Substitutions in a minibinder against a Massilia DUF600 protein

The target is a DUF600 domain-containing protein from an unclassified Massilia.

Target sequence: MNQTMSEEFYQKIGSEALSWVEDYGGKMLVYAELDDGFIAASMVYESKTPGEATFKFCPSELQDVITSFWENWNKTAGNKTWKVLIYLINSDDFSIDLIYPDQIDPNETATDRRTRIFKSHFPSSRIDYSDPELDDDN

Starting binder: DKYLREALNRAGFDFLRLLRAGDDEKALALLIRVMTEVYRDEGLDPAKAAAEAIKSFDRAIKMARKLPIRFRKQ

Structure prediction before any mutation:
């Protein structure tokens, strides 16, 4: 995947993530873990109310964009397969961190890793995990 | 139940992986641990979380199946 194609995926992930949030305060982190047969993608964003943040699972559309990025990344010669994507939006800036299998502590569960990453980036916020969307299908 | 949902929102990926591997004992242990954390965070008595997790295990499985976590066919 050339540099231009990577930039296109970075823009798609950001715009798709932002399209799914309400009462957005300017800071968001998308966490995605891909494993054999799995994608688990979730996000936390700050509300406009200080000290409040909201957890959501990423919608199917965002999961599809992230999966496409991962698949195209893997097809590019010289690329190592990453396992975790951390995509941070802070006001007008974004940053991407790709975590490879050799960087993962085998004694840390995915649950604890995601929690640690959320808390490290949102240290002054209470994260609301109550997302009612799951009840609704609802 | 709000607290069971919070636990699964935190740990549902690992919970489902353990269930798929047939390791119900570890899945229950994970649920107990995360429910304890949820109870503590909500100002509830953490000592009661294990009993609730055990009582709710079958319901937790049903709720976890609804999580938007994709399994790709191999």

All structures and binding effects here are predictions from modelled interfaces, not measurements.

The first design changes binder Arg70 to Lys. The arginine, in helix 3, lies against target Ile39 and Gln63, forms a salt bridge with Asp64, and shares a backbone hydrogen bond with Ile39. The substitution is predicted to be binding-neutral, so the starting binder remains the working design. Lysine keeps the backbone bond and trades the other contacts for a hydrogen bond to target Ser60, which suggests the salt bridge is dispensable.

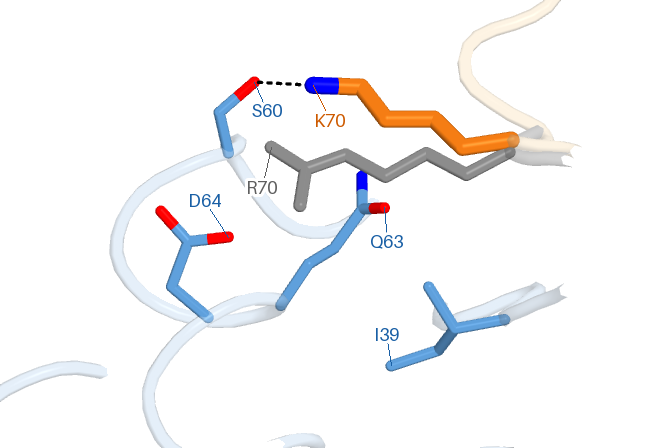
Binder Arg70 (gray) to Lys (orange), with target Ile39, Ser60, Gln63 and Asp64 in blue. Throughout, dashed lines are the polar contacts of just the one model drawn; the text counts only contacts that most of the models share.

Next comes binder Tyr3 to Phe, at a helix 1 position with no lasting hold on the target. In this model, the binder appears no better or worse at binding, and tyrosine stays. Phenylalanine makes no contact either, and a new salt bridge between binder Arg72 and target Glu71 brings no evident benefit.

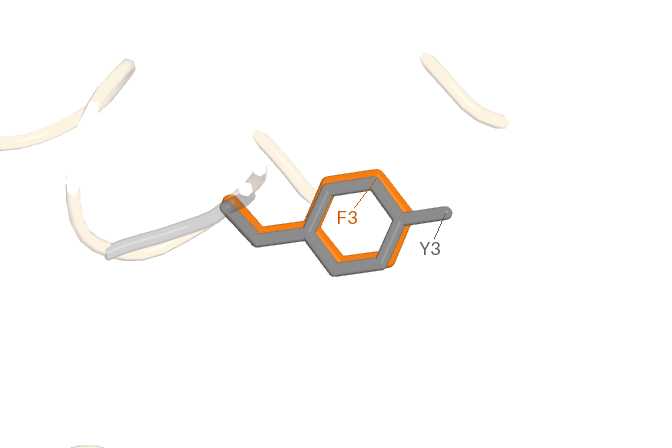
Tyr3 to Phe, with no target residue close enough to draw.

Binder Phe71, in helix 3, rests against target Phe38. The Phe71 to Trp variant is predicted to be neither stronger nor weaker, and is not kept. The larger ring finds the same partner and no new one, while binder Arg17 leaves Phe38 and binder Glu42 loses its salt bridge to target Arg126.

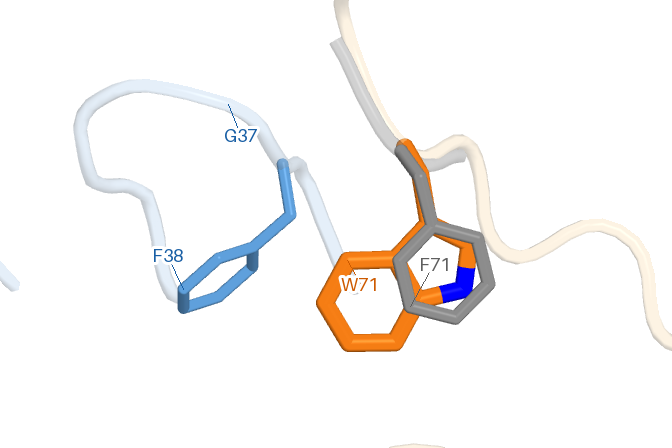
Phe71 to Trp, beside target Gly37 and Phe38.

The following design pairs binder Asp14 to Ala with Ile69 to Thr. Asp14, in helix 1, hydrogen-bonds to the backbone of target Ala110 and Thr111 and to the Thr111 side chain, while Ile69, in helix 3, contacts target Ala40. Here the pair lowers predicted binding and is dropped. The model cannot place this binder with confidence, so its contacts are unknown. Alanine cannot make the aspartate's side-chain bonds and threonine is less hydrophobic than isoleucine, so either could be responsible.

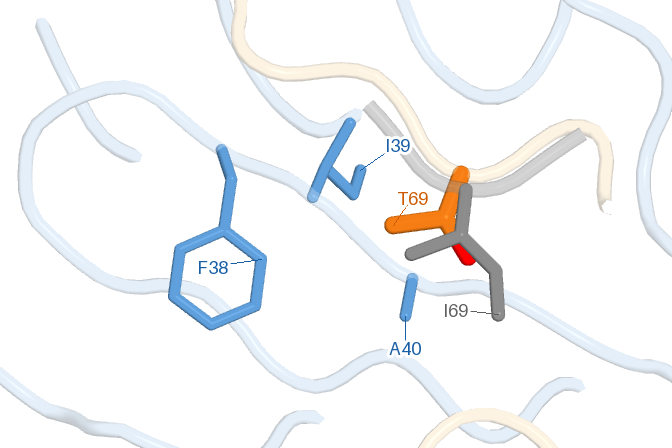
Ile69 to Thr, near target Phe38, Ile39 and Ala40.

Binder Leu67, in helix 3, sits against target Phe57 and Leu134. Applied to the working design, Leu67 to Glu is binding-neutral in the prediction, and leucine stays. Glutamate loses Leu134 but still reaches Phe57, perhaps through its methylene groups, with the charge left exposed to solvent.

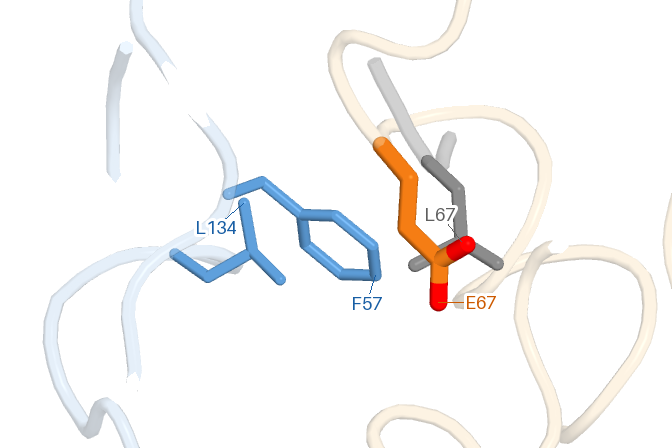
Leu67 to Glu, with target Phe57 and Leu134.

Binder Glu6, in helix 1, leans on target Tyr129 with its carboxylate close to target Asp128. In this model, Glu6 to Met appears to leave the binder better at binding the target, and this becomes the working design. Methionine keeps Tyr129 and adds Ser130; elsewhere binder Phe71 gains target Gly37, and binder Ile69 leaves Ala40. The likely benefit is that a flexible, nonpolar side chain covers the tyrosine without bringing two negative charges together.

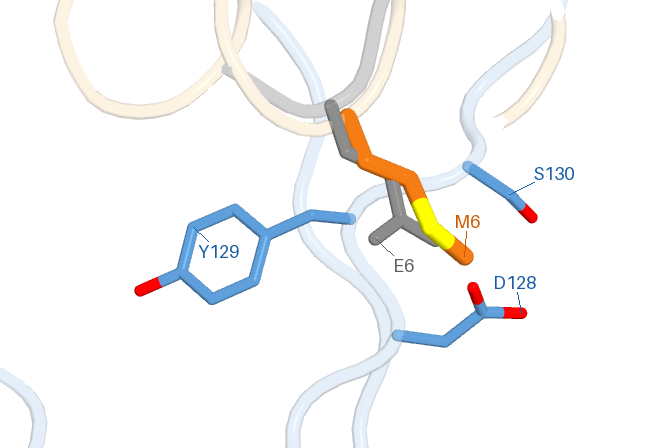
Glu6 to Met, with target Asp128, Tyr129 and Ser130.

Binder Ile69 now only grazes target Ile39. The Ile69 to Glu variant is predicted to be the weaker binder and is set aside. Glutamate finds no stable partner, and neighbouring binder Arg70 loses its backbone bond to Ile39 and its salt bridge to Asp64. A charge beside this hydrophobic strand may unsettle the end of helix 3.

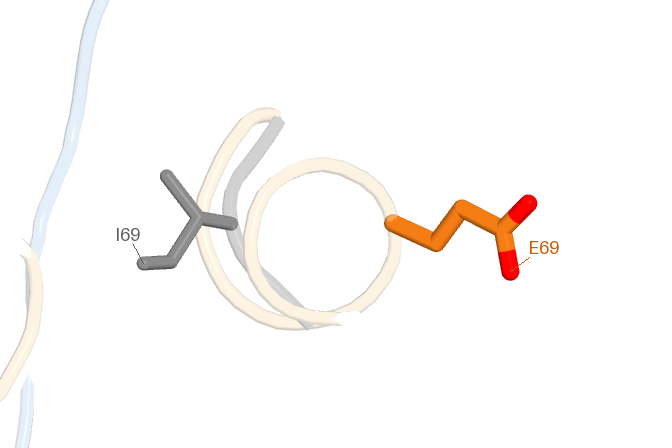
Ile69 to Glu, with the old binder laid onto the new pose and no target residue close enough to draw.

Binder Phe13, in helix 1, lies over target Phe38 and Ala40. Here Phe13 to Leu raises predicted binding, and it joins Met6 in the working design. Leucine contacts target Glu33 and Ala40. Binder Asn9, Ile69 and Arg70 pick up target Phe57, Ala40 and Ser60 respectively, although a couple of other contacts lapse. The smaller side chain plausibly lets both helices settle more comfortably against the target's strands.

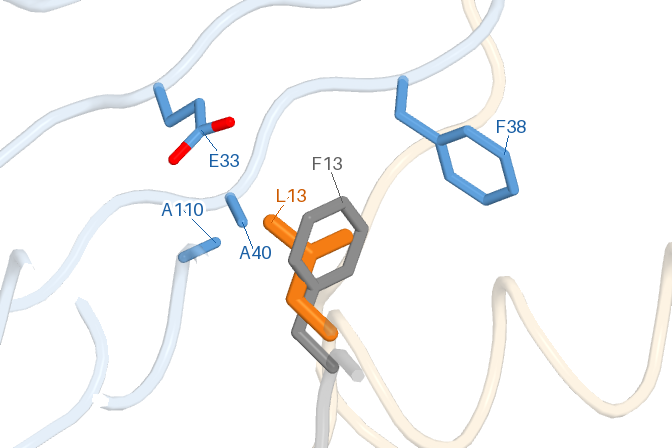
Phe13 to Leu, with target Glu33, Phe38, Ala40 and Ala110.

Binder Leu18, also in helix 1, does not engage the target. Applied to the working design, Leu18 to Phe is predicted to be binding-neutral and is not adopted. The ring reaches no target residue either, so its extra surface presumably goes unused.

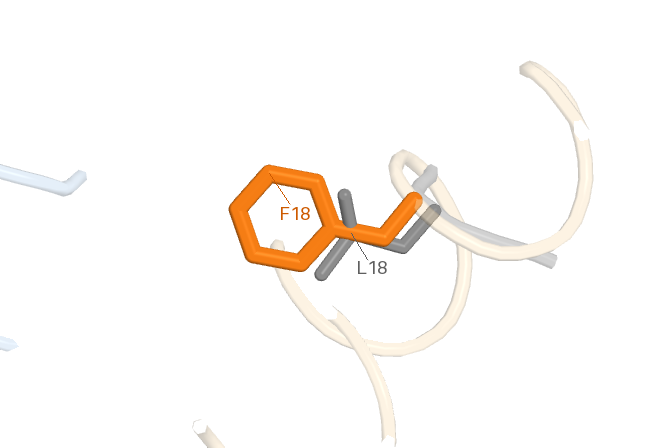
Leu18 to Phe, with no target residue within drawing range.

Binder Asn9, in helix 1, nestles against target Phe55 and Phe57, hydrogen-bonds to the backbone of Tyr129 and Asp131, and bonds through its own backbone to Arg114. In this model, Asn9 to Asp appears to leave the binder far worse at binding, so asparagine stays. Aspartate keeps the aromatic neighbours and the Arg114 bond, but loses both bonds to the target's backbone and sits near the like charge of Asp131. The shape hardly changes, so the probable cause is swapping an amide that can donate hydrogen bonds for a partly buried negative charge.

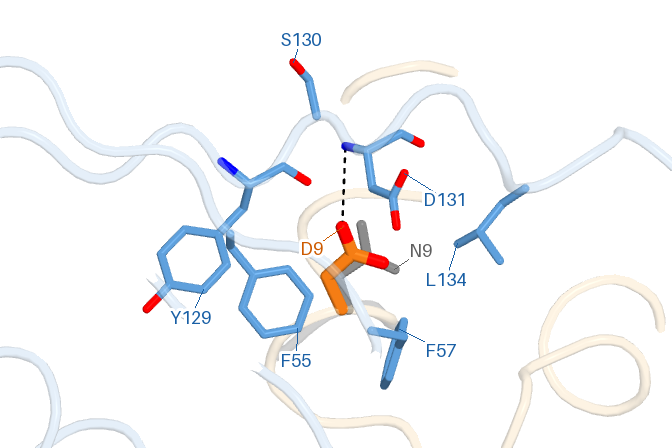
Asn9 to Asp, among target Phe55, Phe57, Tyr129 and Asp131.

Binder Ala11, further along the helix, touches target Thr111. The Ala11 to Asn variant is predicted to be the weaker binder and is discarded. Asparagine still meets Thr111 but adds no hydrogen bond, and binder Arg70 slips off target Ser60. The contacts say little about why; an unpaired polar group or asparagine's poorer fit in a helix could contribute.

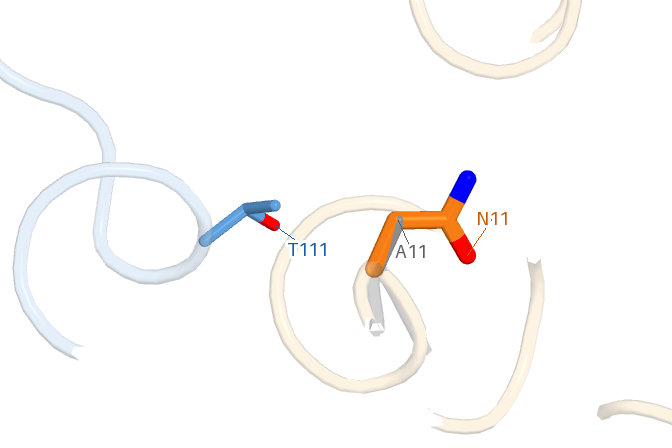
Ala11 to Asn, beside target Thr111.

Another design combines binder Arg5 to Lys with Pro68 to Gln. Arg5, in helix 1, hydrogen-bonds to the backbone of target Ser130 and lies along Pro132 and Leu134. Pro68, in helix 3, contacts target Phe57 and bonds through its backbone to Gln63. Here the pair sharply lowers predicted binding, and neither substitution is kept. Glutamine preserves the proline's contacts, whereas lysine gives up Ser130 and Pro132 and holds only Leu134, now with a bond to its backbone. That casts suspicion on position 5, though this design cannot separate the two.

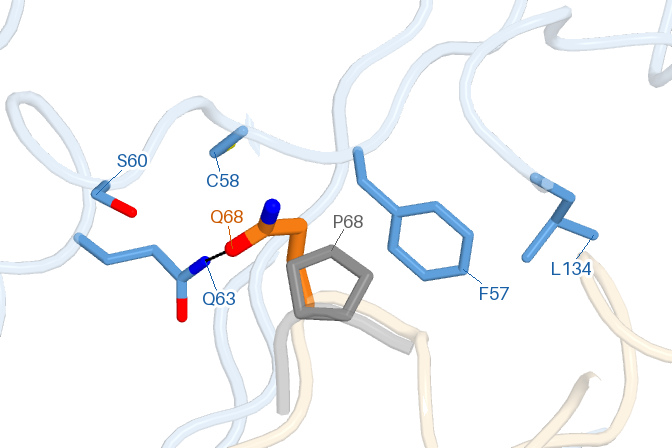
Pro68 to Gln, with target Phe57, Ser60, Gln63 and Leu134.

Binder Asp58 lies in helix 3, out of contact with the target. Applied to the working design, Asp58 to Pro is computed to be binding-neutral, and aspartate stays. Proline also touches nothing, and binder Leu13 loses target Glu33. Proline usually strains a helix, so this result should not be read as reassurance about the fold.

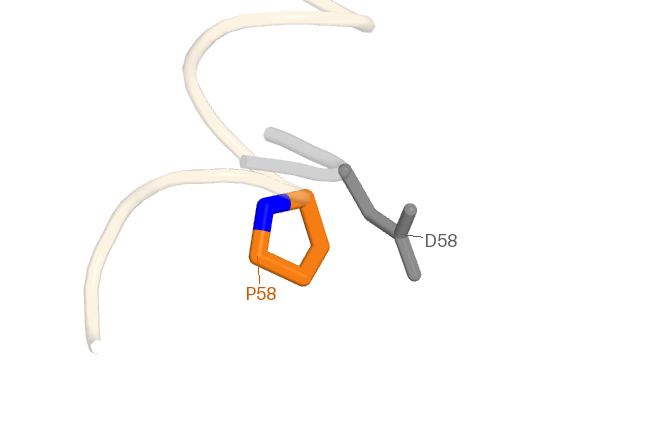
Asp58 to Pro, with no target residue near enough to show.

Binder Asp41 to Leu and Ile69 to Leu come together. Asp41, in helix 2, just brushes target Arg126, and Ile69 rests on target Ala40. In this model, the pair appears to leave the binder worse at binding, and it is dropped. Leu41 makes no contact and Leu69 keeps Ala40. Binder Arg5 gains contacts, but binder Asn9, Ala11 and Arg70 lose their packing against target Phe57, Thr111 and Ile39 respectively. A small shift in seating may be the cause, and either substitution could produce it.

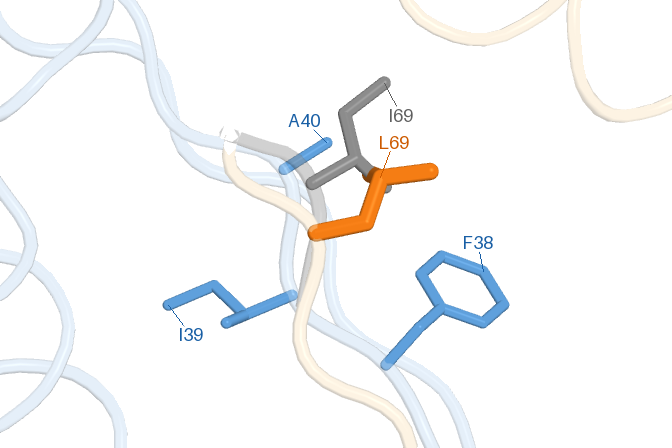
Ile69 to Leu, with target Phe38, Ile39 and Ala40.

The next design joins binder Asp14 to Ser with Glu42 to Gln. Asp14 still bonds to target Ala110 and Thr111, while Glu42, in helix 2, makes only glancing contact with target Arg126. The variant is predicted to be much the weaker binder and is not kept. Serine retains the hydrogen bonds but no longer presses against Ala110, glutamine has no partner, and binder Asp1 comes near the like charge of target Asp136. Both substitutions remove a negative charge. Aspartate may suit the backbone amides at this target helix's start better than serine does, but a lost attraction to Arg126 could also matter.

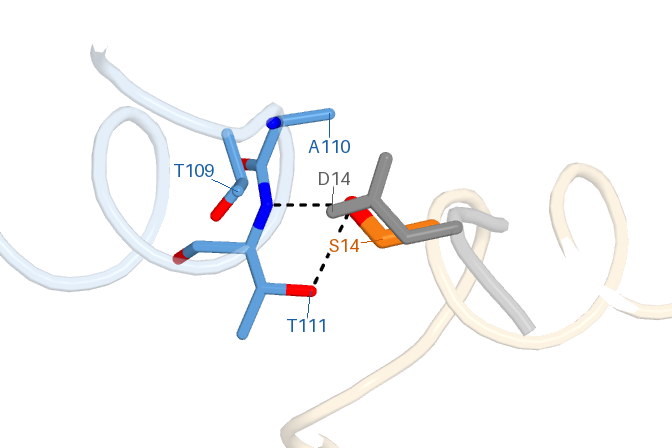
Asp14 to Ser, with target Thr109, Ala110 and Thr111.

Binder Ala47, in helix 3, has no target partner. Here Ala47 to Glu keeps predicted binding steady, and the working design is unchanged. Glutamate also stays clear of the target, which probably explains the tolerance, and binder Leu13 again loses target Glu33 without apparent cost.

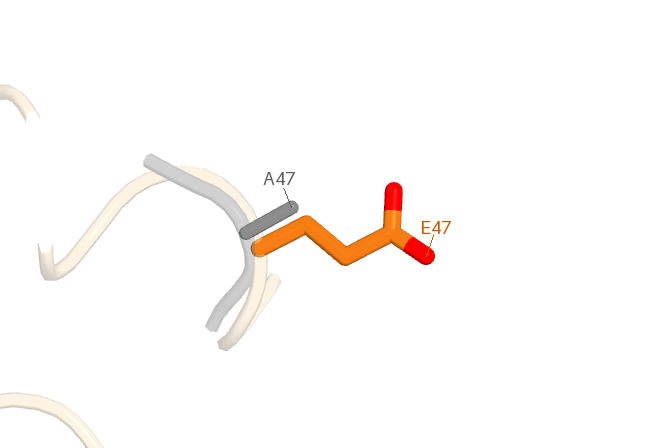
Ala47 to Glu, with no target residue close enough to draw.

Binder Asp24 to Pro is paired with Pro68 to Tyr. Asp24, in helix 2, is away from the interface, while Pro68 holds its contacts with target Phe57 and Gln63. Applied to the working design, the pair favors binding in the prediction, and both are carried forward. Pro24 contacts nothing and Tyr68 only skims target Phe38. Binder Ile69 leaves target Ala40 and binder Arg70 leaves Ile39, while binder Lys66 gains target Leu134 and binder Arg5 spreads over Ser130 and Asp131. The benefit therefore looks indirect. Removing a proline may let the end of helix 3 rearrange, and adding one may steady helix 2, but neither is tested alone.

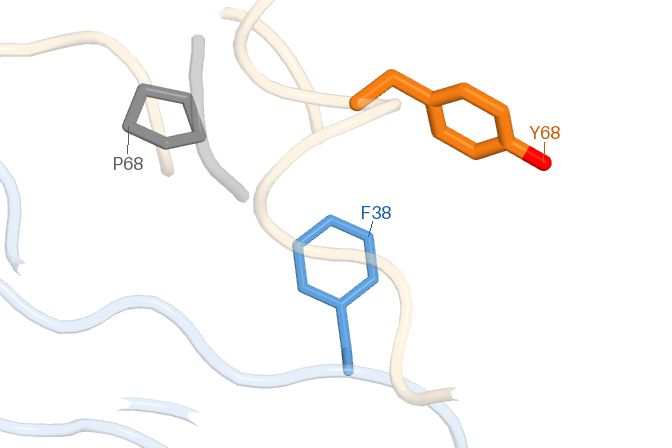
Pro68 to Tyr near target Phe38, with the old binder laid onto the new pose.

Binder Met63, in helix 3, lies against target Leu134. In this model, Met63 to Ala appears to leave the binder worse at binding, so methionine stays. Alanine scarcely reaches Leu134, and binder Lys66 loses it too, though binder Arg70 gains a bond to the backbone of target Phe57. A long nonpolar side chain probably helps hold this target loop against the binder.

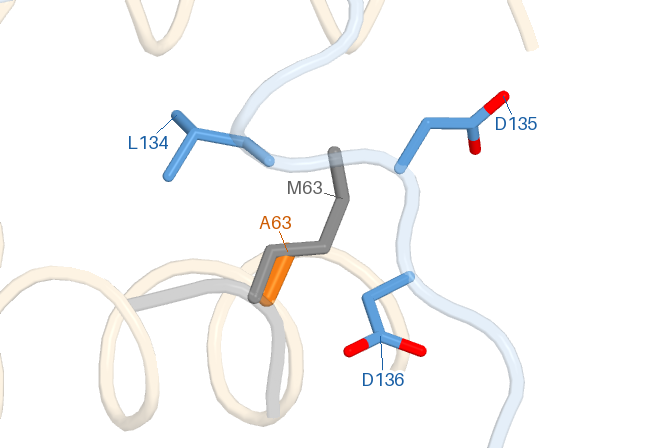
Met63 to Ala, with target Leu134, Asp135 and Asp136.

Binder Arg5 now runs along target Ser130, Asp131, Pro132 and Asp135, with a hydrogen bond to the Ser130 backbone and a salt bridge to Asp135. The Arg5 to Gln variant is predicted to be a far weaker binder and is set aside. Glutamine touches only Pro132 and Leu134, losing both polar links. Arginine's charge, reach and several hydrogen-bond donors seem to suit this acidic loop. The earlier lysine design is consistent with charge alone being insufficient, although it carried a second substitution.

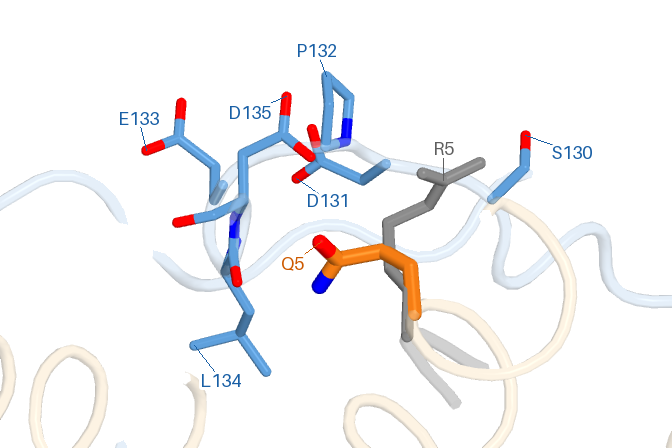
Arg5 to Gln, beside the target loop from Ser130 to Asp135.

The best design overall carries Glu6 to Met, Phe13 to Leu, Asp24 to Pro and Pro68 to Tyr. Its interface is confidently modelled, and it is predicted to bind far better than the starting binder.

Final binder: DKYLRMALNRAGLDFLRLLRAGDPEKALALLIRVMTEVYRDEGLDPAKAAAEAIKSFDRAIKMARKLYIRFRKQ

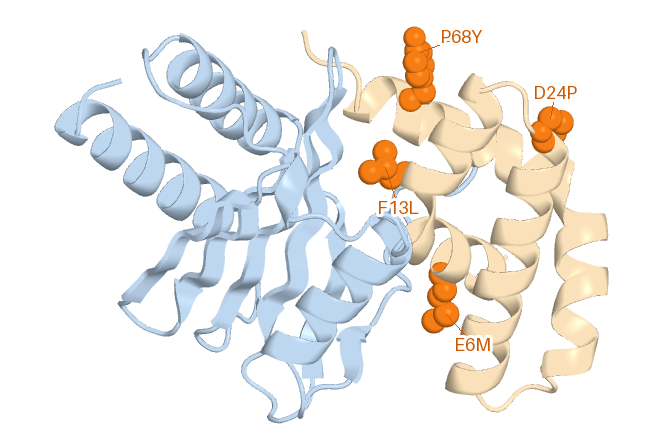
The final complex, with the target pale blue, the binder pale orange and the side chains that differ from the start as orange spheres.

Against this target, the predictions favor an interface carried largely by binder helix 1. They most clearly favor arginine at position 5 for the target's acidic loop, and asparagine at 9 to bond to that loop's backbone. They also prefer methionine at 6 over target Tyr129, a small alanine at 11, and leucine rather than phenylalanine at 13 over target Phe38 and Ala40. Aspartate at 14 looks worth keeping for target Ala110 and Thr111, though it is only ever changed alongside another residue.

In helix 3, the predictions favor a long nonpolar side chain at 63 against target Leu134, and Tyr68 in combination with Pro24 in helix 2. Binder Phe71 ends up against target Phe38, Ile39, Ala40 and Phe57, and takes over the backbone bond to Ile39. What they disfavor is negative charge at binder positions 6, 9 and 69, and shortening the side chains at 5 and 63. Single substitutions at positions 3, 18, 47 and 58, which lie clear of the target, offer no predicted gain.